# Editing a nanobody against a DUF1573 domain-containing protein from Barnesiella

Target: MKKQLSLLLMLLVSLSLFAGSKGKIAFEATRYDFGYIEESKGVVAHDFEFTNTGKGALIIIDTRSMCGCTASKYSREPIAPGKKGIINVTFDPKGRPGAFRKEIKVYTSAGKSPVKLIVEGVVVPKKQ

Starting nanobody, numbered sequentially: QVQLQESGGGLVQAGGSLRLSCAASGRTSSIFLMGWYRQAPGKERELVATILSDGDTYYADSVRGRFTIARDNAKNTVYLQMNSLNPEDTAVYYCNAYVGGPNPYLFLQYWGQGTQVTVSS

The two are predicted to dock like this:
Amino acid sequence: MKKQLSLLLMLLVSLSLFAGSKGKIAFEATRYDFGYIEESKGVVAHDFEFTNTGKGALIIIDTRSMCGCTASKYSREPIAPGKKGIINVTFDPKGRPGAFRKEIKVYTSAGKSPVKLIVEGVVVPKKQ
Amino acid sequence: QVQLQESGGGLVQAGGSLRLSCAASGRTSSIFLMGWYRQAPGKERELVATILSDGDTYYADSVRGRFTIARDNAKNTVYLQMNSLNPEDTAVYYCNAYVGGPNPYLFLQYWGQGTQVTVSS
Repeated sequence: MKKQLSLLLMLLVSLSLFAGSKGKIAFEATRYDFGYIEESKGVVAHDFEFTNTGKGALIIIDTRSMCGCTASKYSREPIAPGKKGIINVTFDPKGRPGAFRKEIKVYTSAGKSPVKLIVEGVVVPKKQ
Repeated sequence: QVQLQESGGGLVQAGGSLRLSCAASGRTSSIFLMGWYRQAPGKERELVATILSDGDTYYADSVRGRFTIARDNAKNTVYLQMNSLNPEDTAVYYCNAYVGGPNPYLFLQYWGQGTQVTVSS
């Protein structure tokens, strides 16, 4: 009985590793405050660093934001276990004086739920 | 190494349907994600749909509800069923595959050559 249970456990572990080995994404931080930025300064950017903490490859599938004022860049190459990557997020302050808080959803091969990143700050209006 | 061959593109009238196929060959056992991208003239290549080896799917908002991605593991083939096509769907469609198995030197993505889809009004 114990030999059969041990063999079954080893088969289950092997099948899980073979069928369910996925990357896992862990960000160092998921929020970034640009502070005060001048409306006339142009686009500002921040890199959100992450690590693949899983046992399989990690792919950044897509990013989404609700505002054309934000954009993301990222590598489409697979990230190996233990390796790092970035999501470069930009914000265009033109025409957007005042406080802002923008959410970026990051969809990955690690699971169905996206990771939410936030950029925020205060845009100082252009002086006449 | 993985090789991808797309087929099924062509000319179709608006409102019509097409089914794209992507056959994978070579070291296919380490493929963990396949998908479709498209590139219209003067635009960047954009995601259309992906399917993971466990069956999970992802769709771009522009195609959700109209396109369906599916996998036939016995044939190492991924399909894109495209319904309710409109002229904005006109592009070269590329198949893509990601390899992730235990060999980190094979952690790469592979692209097919592309197949043209043209939707006339």

Nothing was measured in the laboratory; all structures and outcomes were computed predictions.

## 1. L33Y

In the L33Y variant, the predicted interaction was greatly weakened relative to the starting design, the first incumbent. The binder's L33, in CDR1, had rested against target I61, whereas tyrosine gave no reliable complex. Its ring may have been too bulky there. As with every losing variant, the edit was discarded.

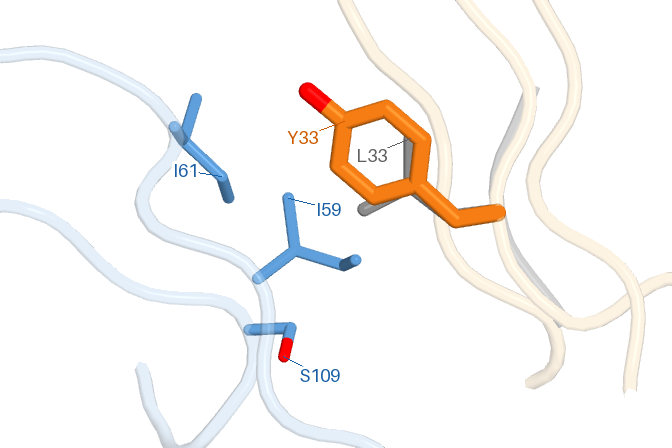
L33Y near target I59, I61 and S109, with the old side chain gray, the new one orange and target residues blue. Only one of the repeated predictions is pictured each time, with dashes for its possible hydrogen bonds; the description keeps to bonds found in a majority of the models.

## 2. D54Y

Against the incumbent, D54Y was predicted to make a poorer binder. The CDR2 aspartate had formed a salt bridge with target K22, which tyrosine merely leaned against. Binder D56 gained a salt bridge to target K112, apparently too little to compensate for the lost charge pair.

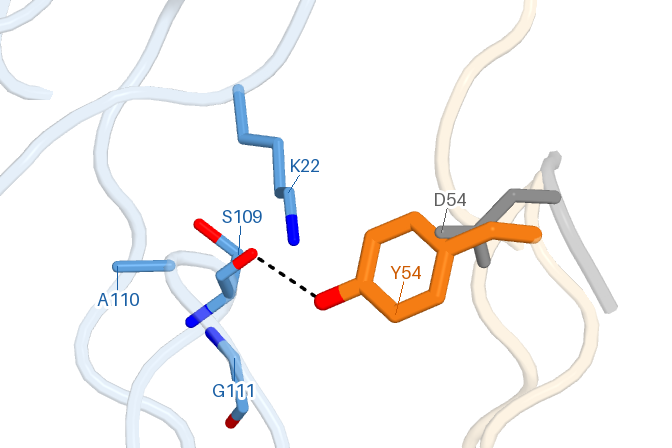
D54Y near target K22 and S109.

## 3. Y58I and Q109R

Combining Y58I with Q109R gave a worse prediction than the incumbent. In CDR2, Y58 had lain against target I61 and Y107 and hydrogen-bonded to D62 and R64; isoleucine touched target Y107, G111 and K112. In CDR3, arginine gave up glutamine's hydrogen bond to target E77 and brought positive charge near R76, a possible repulsion. The binder shifted, and its Y98 lost a hydrogen bond to the target's R76 backbone.

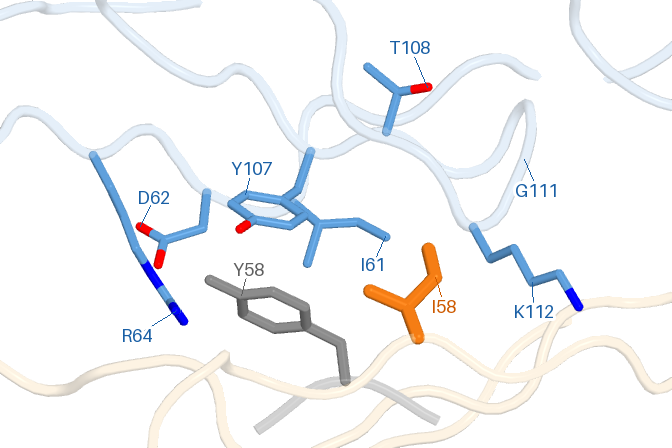
Y58I near target I61, D62, R64 and Y107.

## 4. L108D and Q109A

With L108D and Q109A in CDR3, the nanobody was expected to bind far less well, and no dependable pose emerged. Alanine could not reproduce Q109's hydrogen bond to target E77. L108 had made no lasting target contact, although aspartate might have disturbed the loop itself.

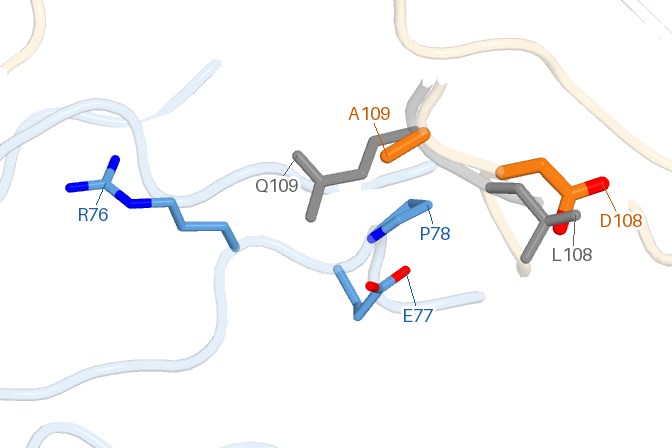
L108D and Q109A near target R76, E77 and P78.

## 5. L52V and Y59F

The CDR2 variant carrying L52V and Y59F performed worse than the incumbent in the prediction. Leucine had packed against target S109, which the shorter valine only grazed. Y59's backbone hydrogen bond to target R64 also faded to a slight contact, a change that removing a side-chain hydroxyl did not directly explain.

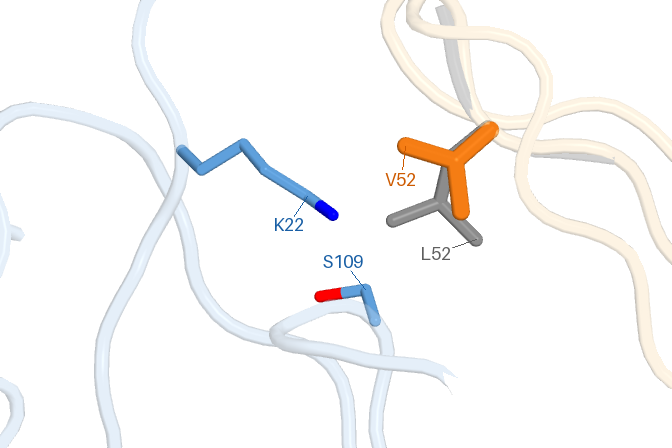
L52V near target K22 and S109.

## 6. D54S and D56S

In the variant with D54S and D56S, the modelled interaction was much weaker. Both CDR2 aspartates had formed salt bridges with target K22, and D56 had also touched K112. The serines yielded no credible complex, suggesting that polarity could not replace negative charge beside these lysines.

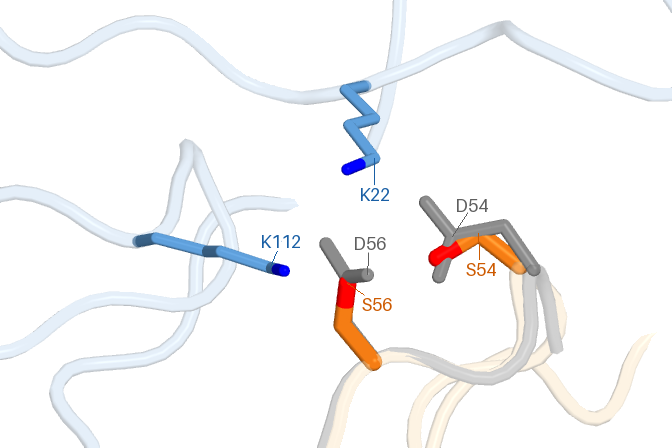
D54S and D56S near target K22 and K112.

## 7. L33K and F107Y

L33K and F107Y were predicted to make a far poorer binder, with no trustworthy pose. Lysine put charge where L33 had met target I61, while tyrosine added a hydroxyl to the CDR3 ring lying on target A57, P78 and A80. Either edit could have spoiled a nonpolar contact.

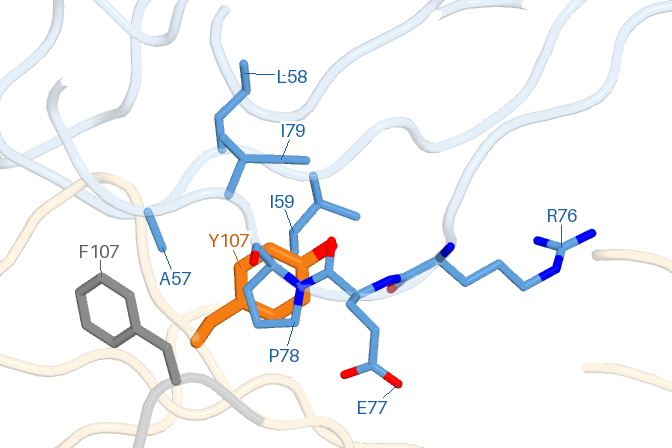
F107Y near target A57, I59 and P78.

## 8. Y105Q and Q109L

The CDR3 pair Y105Q and Q109L gave a better prediction and was carried forward in a new incumbent. Y105 had lacked a stable contact, but glutamine hydrogen-bonded to the backbone of target P81. Leucine traded Q109's hydrogen bond with target E77 for packing against R76, whose side chain has a nonpolar stem. Binder R45 gained a backbone hydrogen bond to target R76, and binder D56 a salt bridge to K112. Neither edit could be credited alone.

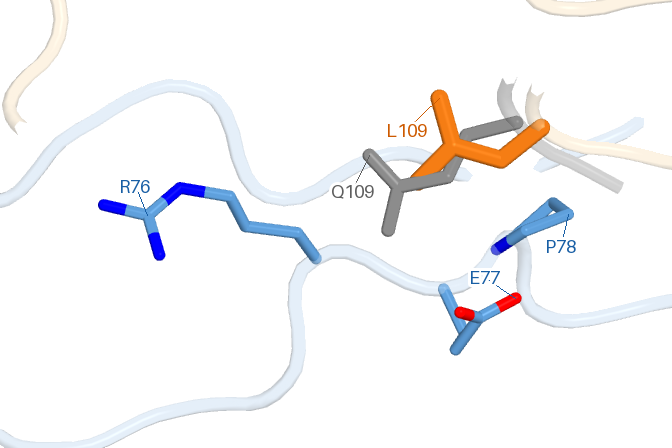
Q109L near target R76, E77 and P78.

## 9. F107L

With F107L, the nanobody was expected to bind less well. The CDR3 phenylalanine had covered target G56, A57, P78, A80 and P81; leucine reached only A57, I59 and P78. Binder Q105 found target K55, but binder L47 lost I61. The broad, flat ring seemed to suit this patch of small residues and prolines better.

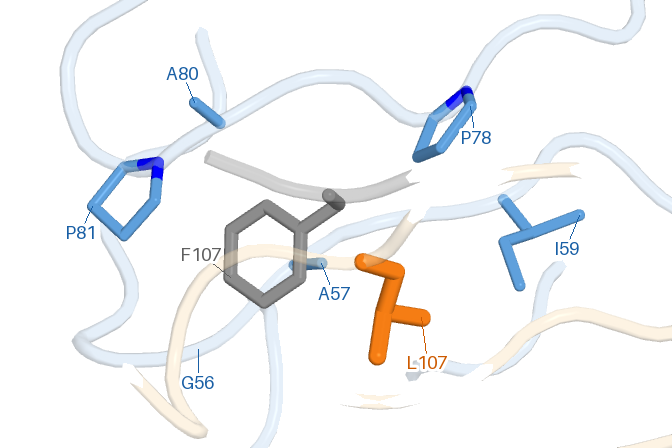
F107L near target A57, I59, P78 and P81.

## 10. D54I, Y58W and Y59N

The CDR2 variant with D54I, Y58W and Y59N was predicted to perform far worse, and could not be placed reliably. Isoleucine removed the charge facing target K22, tryptophan enlarged the ring beside target D62 and R64 while removing its hydroxyl, and asparagine replaced a residue whose backbone had bonded to target R64. Their effects could not be separated.

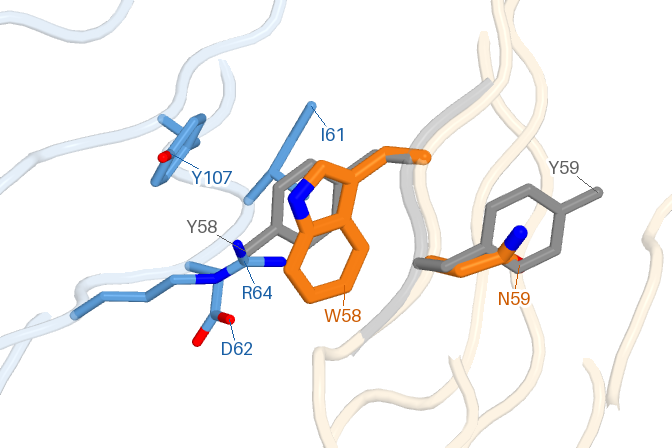
Y58W and Y59N near target I61, D62, R64 and Y107.

## 11. L33I, Y58I and N103L

In the variant with L33I, Y58I and N103L, the predicted interaction was strengthened, and all three edits joined the incumbent. Position 33 moved from target I59 to S109. I58 gave up tyrosine's hydrogen bonds but kept nonpolar packing on target I61 and Y107. Position 103, in CDR3, made no persistent contact before or after. Y58I had also appeared in the losing variant 3, so its value probably depended on the accompanying residues.

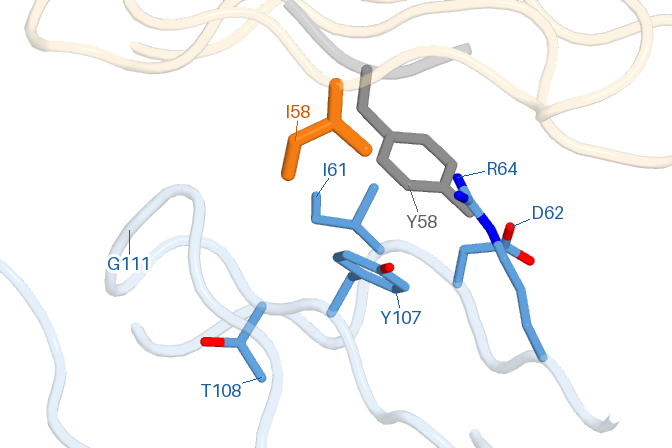
Y58I near target I61, D62, R64 and Y107.

## 12. I58L, F107Y and L109K

Against the new incumbent, I58L, F107Y and L109K were predicted to make a much poorer binder, without a convincing pose. Leucine reshaped the side chain facing target I61 and Y107, tyrosine added polarity beside target A57 and P78, and lysine put positive charge where L109 had touched target R76 and E77. Repulsion from R76 was one possible cause.

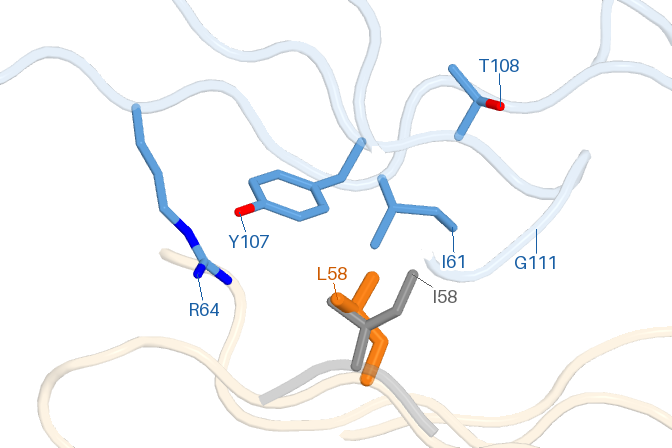
I58L near target I61, R64 and Y107.

## 13. L52R, Y59N and F107L

Together, L52R, Y59N and F107L gave a far worse prediction. L52 had touched target G111; in a shifted pose, arginine hydrogen-bonded to the backbones of target I60, I61 and R76, close to R76's like charge. N59 lost the bond to target R64, and L107 left target A57 and P78 for I59. The new hydrogen bonds apparently could not offset the disruption.

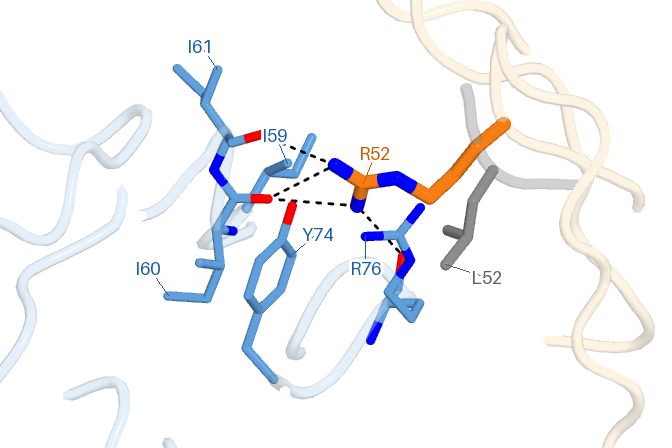
L52R near target I60, I61 and R76.

## 14. D56E, I58K and Y98R

With D56E, I58K and Y98R, binding was expected to be far weaker, and no reliable complex formed. Glutamate lengthened the acid beside target K112, while lysine replaced a nonpolar contact with target I61 and Y107. In CDR3, Y98 had packed against target I59, R76 and P78 and bonded to R76's backbone. Either new positive charge may have been unwelcome on these largely nonpolar surfaces.

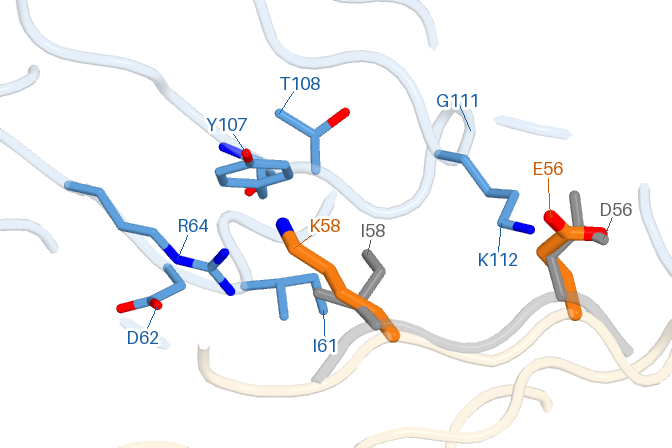
D56E and I58K near target I61, Y107 and K112.

## 15. T50W and F107I

The variant with T50W and F107I performed far worse in the prediction and had no dependable pose. T50, in CDR2, had sat against target I61, where tryptophan may have been too large. Isoleucine meanwhile removed the flat ring that had covered target A57 and P78.

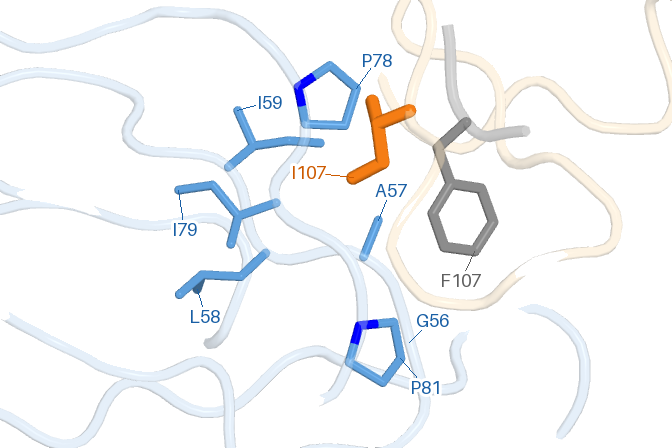
F107I near target A57, I59 and P78.

## 16. I33T and L108I

In the variant with I33T and L108I, the computed interaction was greatly weakened. I33 had packed against target S109, whereas the smaller, more polar threonine only brushed I59. Position 108 grazed target P78 either way, and binder P104 gained contact with P81. Poorer packing at 33 was a plausible cause, though these modest changes hardly explained so large a loss.

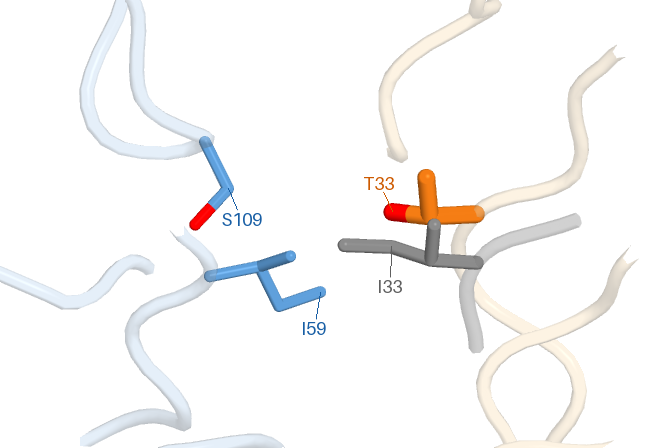
I33T near target I59 and S109.

## 17. G100Q

G100Q was predicted to make a better binder and was kept. Neither glycine nor glutamine at this CDR3 position made lasting contact with the target, although binder Q105 gained packing against target P81. Replacing a flexible glycine may have steadied the loop, but the contacts did not establish this.

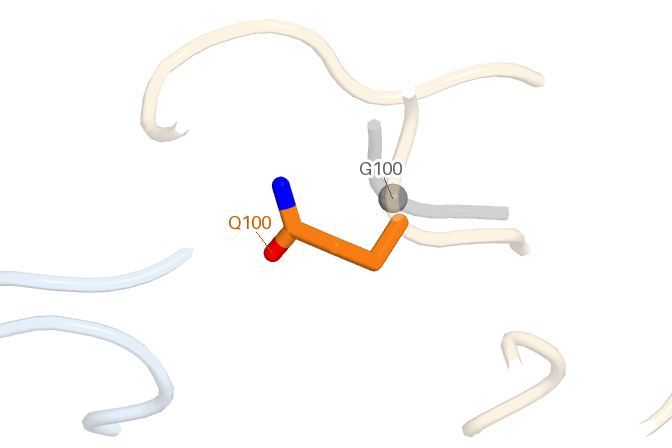
G100Q, with no target residue close enough to be drawn.

## The final design and the target's preferences

The best design carried L33I, Y58I, G100Q, N103L, Y105Q and Q109L. It had a confidently modelled interface and was predicted to bind far better than the starting nanobody.

Final sequence: QVQLQESGGGLVQAGGSLRLSCAASGRTSSIFIMGWYRQAPGKERELVATILSDGDTIYADSVRGRFTIARDNAKNTVYLQMNSLNPEDTAVYYCNAYVQGPLPQLFLLYWGQGTQVTVSS

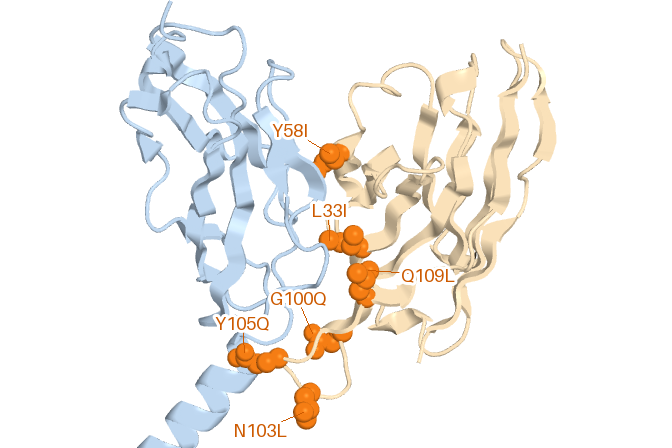
The final complex, with the target pale blue, the binder pale orange and side chains differing from the start as orange spheres.

The predictions favored nonpolar packing flanked by charge pairs. Binder L47, T50, L52 and I58 surrounded target I61, while binder F32, Y98 and F107 covered the patch around target A57, I59 and P78. Every variant replacing F107 fared worse, although only leucine was tested alone. Position 33 appeared to need a medium-sized aliphatic side chain, and 58 accommodated tyrosine or, in a suitable context, isoleucine.

At the edges, the predictions favored aspartate at binder position 54, facing target K22, and retained binder D56 beside K112 and binder D61 paired with target R64. In CDR3, they favored Q105 and L109 together, near target P81 and R76, and glutamine over glycine at 100.

The changes to avoid were removing the charge at binder position 54, adding bulk at 33 or losing the ring at 107. On the less certain evidence of combined edits, the predictions also disfavored tryptophan at 50 or 58 and positive charge at 33, 52, 58, 98 or 109.